Engineer: The target is phosphomannomutase from Campylobacterales: MKRIIIEDKIFELSQIKQLYPAVEVFTGINDEVTQISLEWMDMESKGRVEVKRYAIFIVFKDDAKISFYYESREKLNIALKNIILK

The starting minibinder is: ESLLERILRRGVEALIRASEEAFRRFERAGRGEEFEESYEQYRRRVEAMTPEERRGSTPEFRELARLVEQQ

Modelled complex:
């Protein structure tokens, strides 16, 4: 049985539906936040969107969700490199 | 396709949908003009990528893909 360790928390791989990094950005309407891919951020981010935070999202098969948030791209990258699959 | 590969592929699919919603929200906010490409152009480009190209598209997906390769 395979497990994945993210930020020192252990998850059963078989219970995970989706795992992905993302960026939360402000839309410009009040405090509305939406998420975009890191690829889109790299292509469109020439000072045009305001980043709230970086994230790793996990969606489970029962649709429960867990988020890990990071204040910078560098901290997100470190967290991704530290993921362990056992 | 391994279990991890499926989980990551579904994550990419979720990001594509999230990006479509983001474009709509930016358009509703009157900010659609700030982007050089529409969501449709972005989606076509991403969908045309091979798995190998997709792994090279961002450092973050390259790191996740390395987890699969290390097994």
């Amino acid at each position: 049985m395979k497990r994945i360790i993210i930020e020192d928390k252990i998850f059963e791989l078989s219970q995970i539906k989706q795992l992905y990094p993302a960026v939360e950005v402000f839309t410009g309407i009040n405090d509305e936040v939406t998420q975009i891919s890191l690829e889109w951020m790299d292509m469109e981010s020439k000072g045009r969107v305001e980043v709230k935070r970086y994230a790793i999202f996990i969606v489970f098969k029962d649709d429960a969700k867990i988020s890990f948030y990071y204040e910078s791209r560098e901290k997100l990258n470190i967290a991704l490199k530290n993921i362990i699959l056992k | 396709e391994s279990l991890l590969e499926r989980i990551l592929r579904r994550g990419v699919e979720a990001l594509i949908r999230a990006s479509e919603e983001a474009f709509r929200r930016f358009e509703r906010a009157g900010r659609g003009e700030e982007f050089e490409e529409s969501y449709e152009q972005y989606r076509r480009r991403v969908e045309a990528m091979t798995p190998e190209e997709r792994r090279g598209s961002t450092p973050e997906f390259r790191e996740l893909a390395r987890l699969v390769e290390q097994q």

Analyst: All structures and binding outcomes here are computed predictions, with no experiments behind them.

Engineer: What do the binder mutations L4F, R45I and E60V do?

Analyst: Together they are predicted to strengthen binding. In helix 1, F4 adds contact with target I4. I45 in helix 2 and V60 in helix 4 give up salt bridges to target E39 and R73, but I45 still meets target M43 and V60 gains target P21. Nonpolar packing may offset the lost charge pairs. This variant becomes the parent.

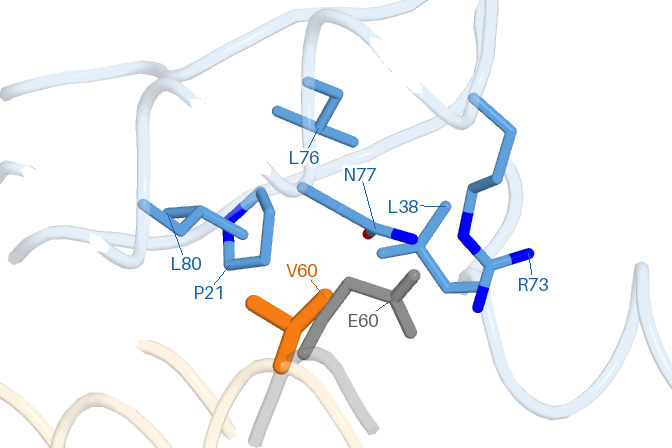
Binder E60V beside target P21, L38, R73 and L80, with the old side chain gray, the new one orange and target residues blue. In every panel, a dashed line is a polar contact in that particular model; the description keeps to bonds found in a majority of the models.

Engineer: What about F4L, S38Q, Q41R and V60E?

Analyst: The set is computed to be favorable and is carried forward. The restored E60 pairs with target R73 and hydrogen-bonds to target N77. In helix 2, Q38 trades hydrogen bonds with target W40 and E44 for one to the backbone of target M43, a residue that binder position 41 still touches. L4 retains only target L13. No single mutation can take the credit.

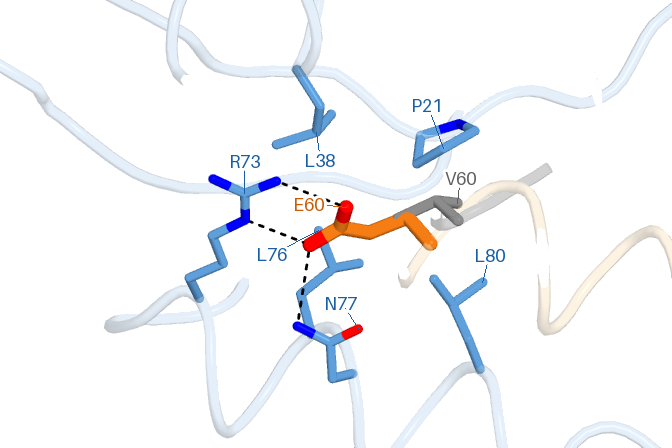
Binder V60E among target L38, R73, N77 and L80.

Engineer: And L15A with S57F?

Analyst: They are predicted to be tolerated, with no gain, so the parent stays. In helix 1, A15 keeps target Y20 but leaves target A22 and S37, while binder S19 gains a hydrogen bond to that serine. In helix 3, F57 exchanges a hydrogen bond to target E39 for contact with target M43. These changes may cancel.

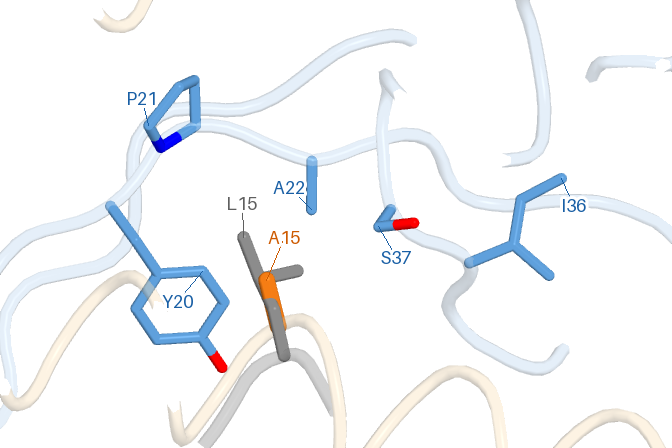
Binder L15A near target Y20, A22 and S37.

Engineer: How do A14I and L15F fare?

Analyst: They are predicted to weaken binding greatly. Both stay against target Y20, with I14 adding target Q18 and F15 reaching target P21. However, binder I7, A22 and Y42 each lose contact, suggesting that bulk here disturbs the fit elsewhere.

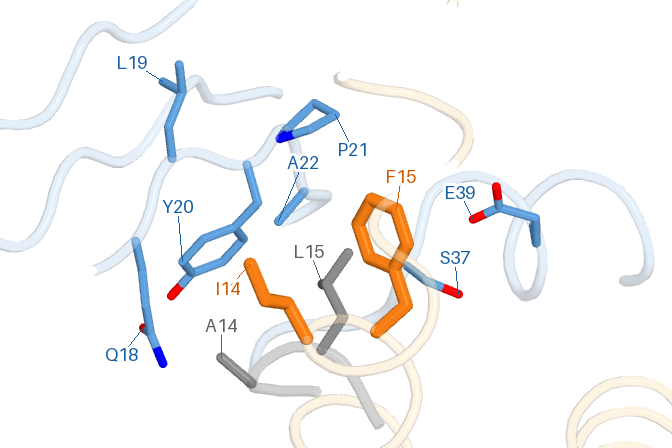
Binder A14I and L15F around target Q18, Y20 and P21.

Engineer: What happens with A29F and R41Y?

Analyst: The pair is predicted to be very damaging. The rings meet the same partners as before, target I29 and M43, while binder Q38 stops packing against that methionine and binder R10 leaves target Q18. The rings may be awkward fits, though these shifts hardly explain so large a drop.

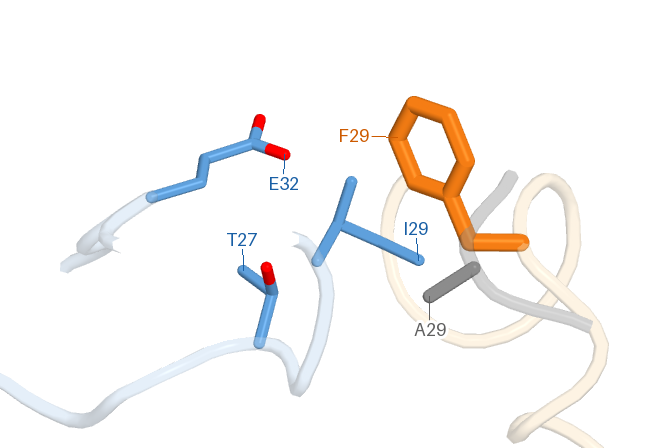
Binder A29F beside target T27, I29 and E32.

Engineer: Suppose the mutations are L4V, R31P and P59A?

Analyst: They are computed to be highly unfavorable, and no reliable bound arrangement emerges. In the parent, L4 touches target L13, P59 only grazes the target, and R31 hydrogen-bonds to the backbone of target T27 and R48. Proline cannot supply those bonds and may distort helix 2, making it a plausible cause.

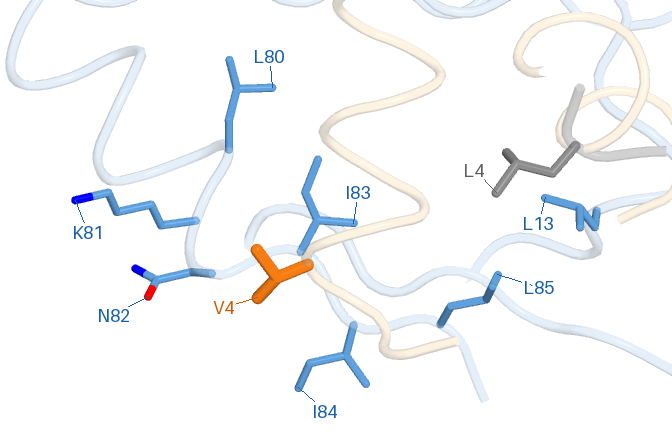
Binder L4V laid onto the parent's pose, near target L13, I83 and L85.

Engineer: What comes of R10K, Y39F, R41K and L64Y?

Analyst: This round is predicted to be very harmful. Binder L64 sat against target P21 and L80, whereas tyrosine merely brushes target L19 and I83, perhaps fitting this nonpolar patch poorly. K10 loses target K17 and K41 nearly leaves target M43, although F39 keeps target W40.

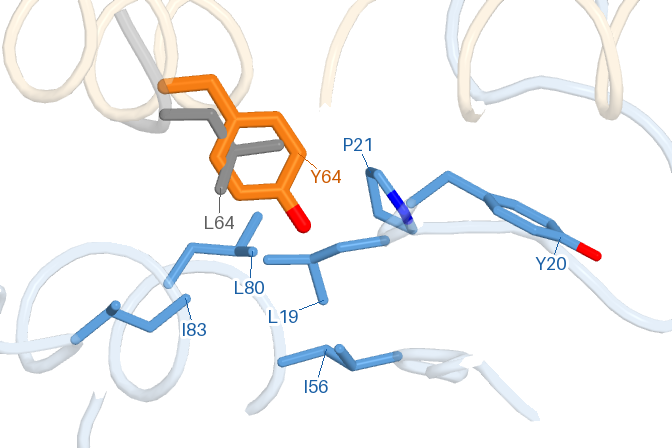
Binder L64Y among target L19, P21, L80 and I83.

Engineer: And L8W with R10H?

Analyst: They are predicted to weaken binding. Despite its size, W8 makes less contact with target L19 than leucine did. H10 only skims target K17 and Q18, possibly for lack of arginine's reach. Binder E60 also loses its hydrogen bond to target N77.

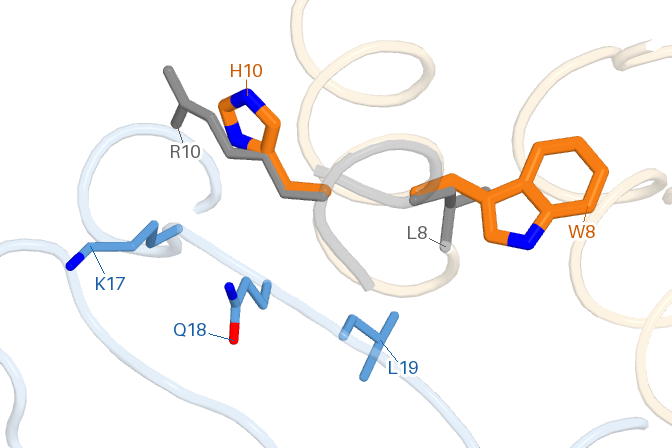
Binder L8W and R10H along target K17, Q18 and L19.

Engineer: What does L15A do alongside F61N?

Analyst: The combination is predicted to be advantageous and becomes the parent. In helix 4, a ring lying against target P21 and E39 gives way to an amide that hydrogen-bonds to that glutamate, plausibly a better partner for a carboxylate. A15 again comes with a bond between binder S19 and target S37. Since L15A brought no gain with S57F, F61N may matter, but it never appears alone.

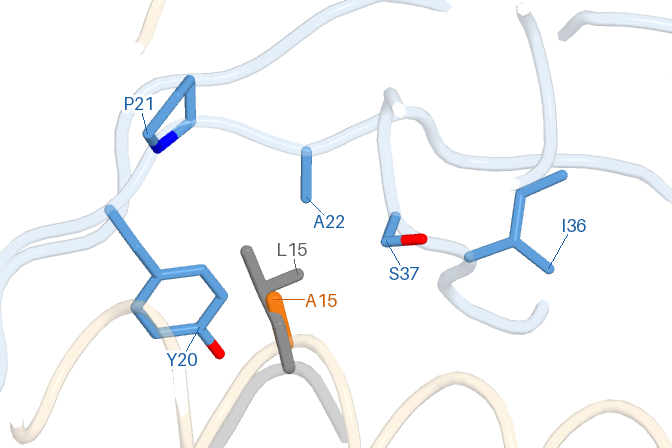
Binder L15A facing target Y20, A22 and S37.

Engineer: How about R10A, A15L, I45T and S57A?

Analyst: They are predicted to be harmless but no better, so the parent is kept. L15 regains target A22 and S37, and T45 still touches target M43. A10 loses target K17, and A57 cannot hydrogen-bond to target E39. Those contacts seem dispensable in this combination.

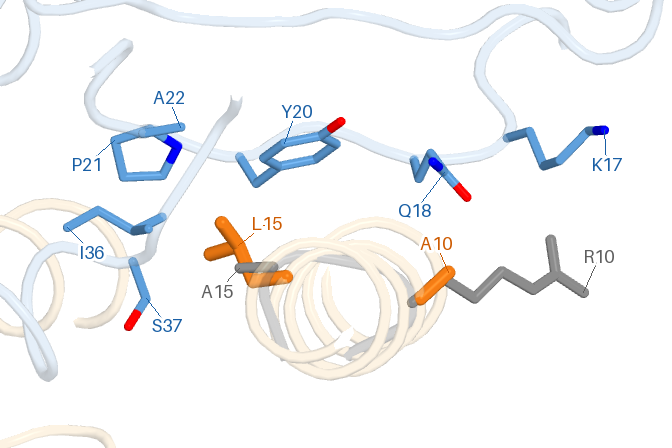
Binder A15L and R10A near target K17, Q18, Y20 and S37.

Engineer: What follows from A18N, T58Y, E60Q and N61T?

Analyst: They are computed to be unfavorable. Q60 loses the salt bridge to target R73 and the bond to target N77, moving toward target E39 and D42. The loop residue Y58 leaves target L38, and T61 lacks asparagine's bond to target E39. New hydrogen bonds from N18 to target Y20 and Q35 apparently do not compensate.

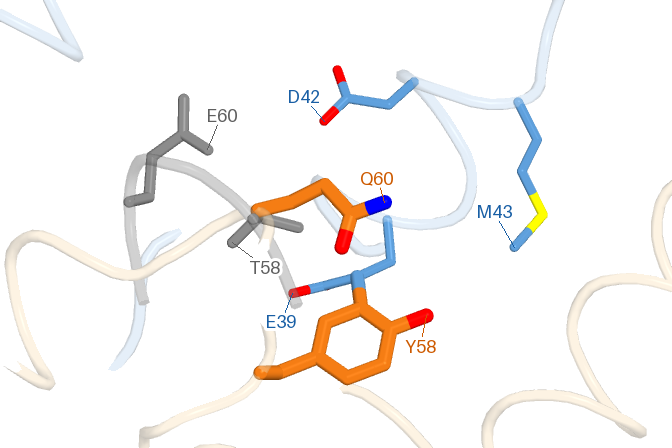
Binder E60Q and T58Y near target E39, D42 and M43, with the old binder laid onto the new pose.

Engineer: And A29M, R31M, E63I and L64K?

Analyst: These are predicted to weaken binding sharply. M31 cannot make arginine's bonds to the target backbone, and charged K64 abandons the nonpolar target P21 and L80. I63 loses target K81, while M29 adds target T27. The losses at binder positions 31 and 64 are the likeliest causes, though neither is isolated.

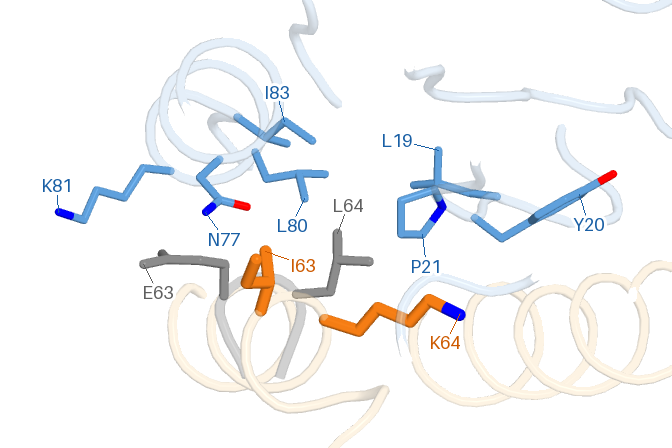
Binder E63I and L64K beside target P21, L80 and K81.

Engineer: What about I7F with E63L?

Analyst: The pair is predicted to be severely damaging, and the binder sits differently. I7 nestled among target L13, I16, K17, Q18 and L19, but F7 finds no lasting partner. L63 ends up far from its former site, by target V25, T27 and W40. The ring may not fit where isoleucine did.

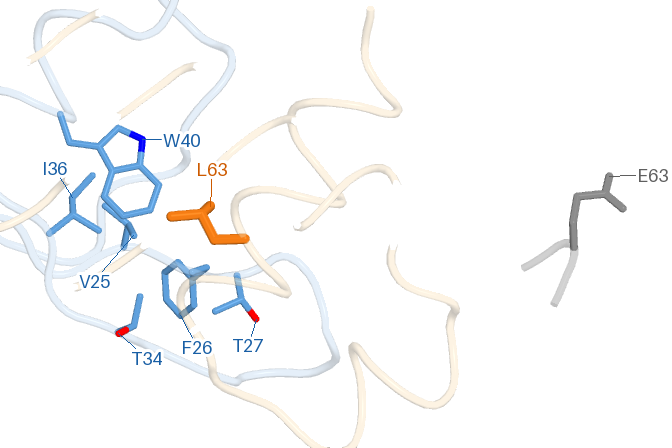
Binder E63L near target V25, T27 and W40, with the old binder laid onto the new pose.

Engineer: How do R10G, T58S and E63L turn out?

Analyst: They are computed to be strongly unfavorable, with the binder's placement too uncertain to read contacts. Glycine removes the side chain that lay against target K17 and Q18, and serine trims the one against target L38 and E39. Alanine was tolerated at binder position 10, so glycine's tendency to loosen helices is one possible explanation.

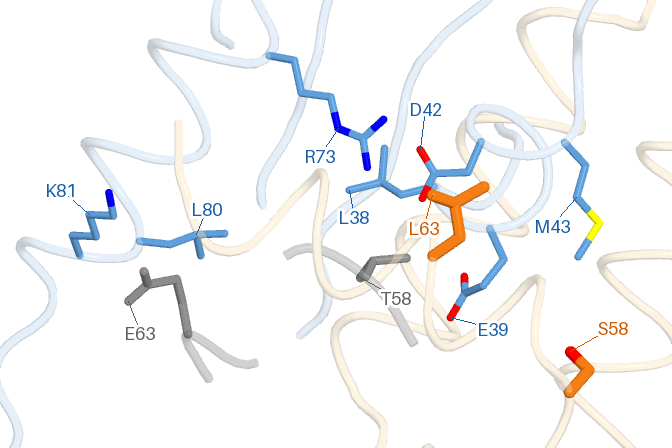
Binder E63L and T58S laid onto the parent's pose, near target L38, E39, L80 and K81.

Engineer: And L3E with E63L?

Analyst: They are predicted to be tolerated, without displacing the parent. E3 keeps target L13, hydrogen-bonds to the backbone of target S14 and forms a salt bridge with target K61. L63 keeps target L80 and K81 and adds target N77. This suggests that E63L's companions drove the two preceding losses, unless L3E masks a cost.

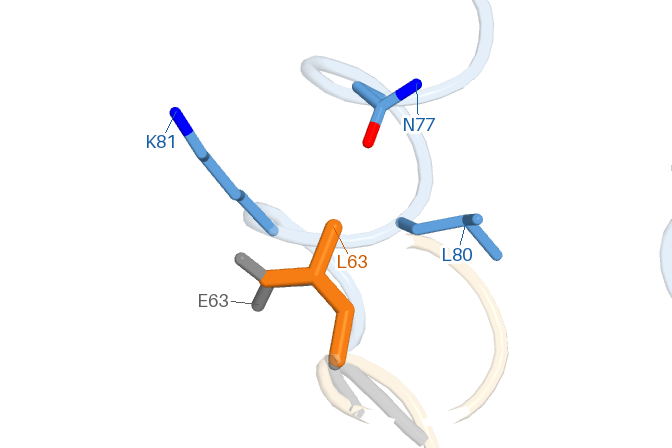
Binder E63L against target N77, L80 and K81.

Engineer: What is the effect of L8I, R31S, E34W and N61Y?

Analyst: They are predicted to be very harmful. S31 loses the bonds to the target backbone, W34 shifts from target R48 to target E44, and Y61 touches target E39 without hydrogen-bonding. Binder position 8 stays marginal. Every replacement of binder R31 has accompanied a large predicted loss, though always with other mutations.

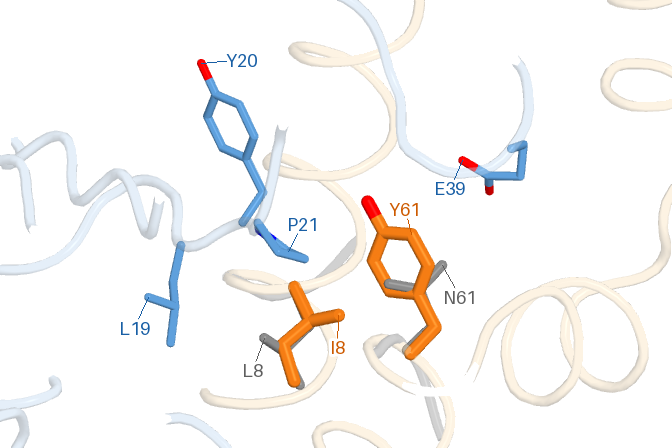
Binder N61Y and L8I near target L19, P21 and E39.

Engineer: What about L4V, R17D, S57P and N61H?

Analyst: They are predicted to be damaging. Neither P57 nor H61 keeps its hydrogen bond to target E39, the shorter V4 misses target L85, and D17 loses a faint contact with target Q18. Depriving that target glutamate of both partners may contribute.

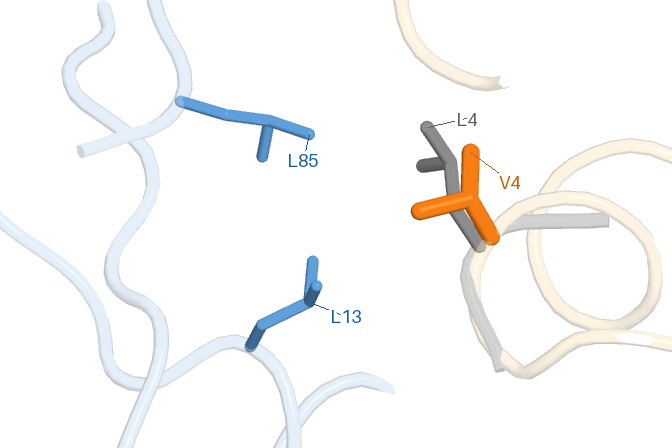
Binder L4V with target L13 and L85.

Engineer: How does A18N with L64F compare?

Analyst: It is computed to be neutral, so the parent stands. F64 keeps target P21 and L80 and adds target L19, suggesting that this patch accepts a wholly nonpolar ring. N18 hydrogen-bonds to target Y20 and Q35, but binder S19 and S57 lose bonds to target S37 and E39, perhaps evening things out.

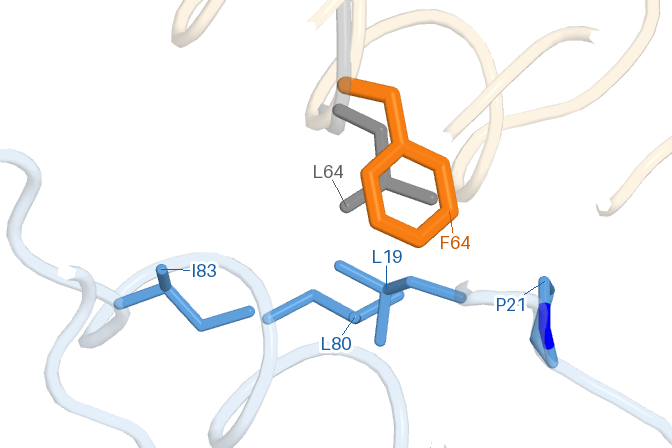
Binder L64F among target L19, P21, L80 and I83.

Engineer: And A22L with Y39S?

Analyst: They are predicted to weaken binding. In helix 1, L22 keeps target T34 and adds target I36 and W40. However, S39 in helix 2 scarcely reaches that tryptophan, and binder F26 leaves it as binder F35 moves in. Either the missing tyrosine ring or crowding by leucine could be responsible.

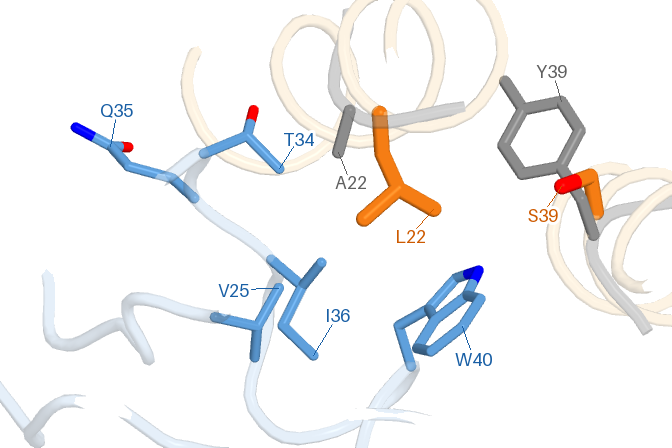
Binder A22L and Y39S around target T34, I36 and W40.

Engineer: Which design comes out best overall?

Analyst: The one carrying L15A, S38Q, Q41R, R45I and F61N, which is predicted to bind far better than the start: ESLLERILRRGVEAAIRASEEAFRRFERAGRGEEFEEQYERYRRIVEAMTPEERRGSTPENRELARLVEQQ

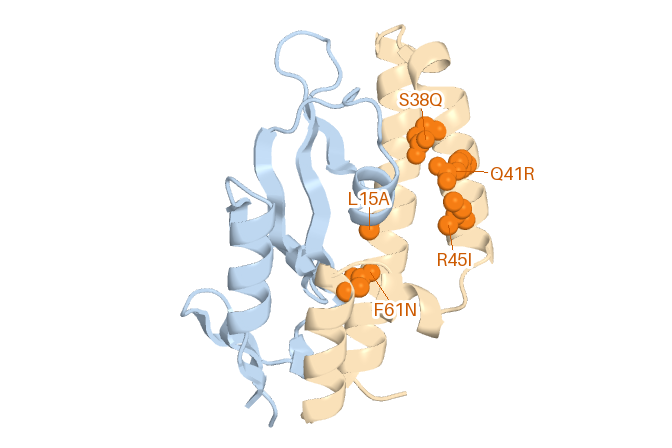
The final complex, with the target pale blue, the binder pale orange and side chains that differ from the start as orange spheres.

Engineer: What does this target want from a binder?

Analyst: Mutations came in groups, so the preferences are inferences. Along binder helix 1, the predictions favor aliphatic L4 and I7 against target L13, with alanine at 14 and alanine or leucine at 15 beside target Y20. Binder aromatics F23, F26, Y39 and Y42 surround target W40, and leucine or phenylalanine at 64 covers target P21 and L80.

They also favor well-placed polar groups: binder R31 and Q38 bonding to the target backbone, E60 engaging target R73 and N77, and N61 bonding to target E39. Binder positions 3, 45, 57 and 63 allow some variety.

They disfavor combinations that replace binder R31, put a ring at 7, enlarge 14 and 15 together, place lysine or tyrosine at 64, or introduce glycine or proline into the helices.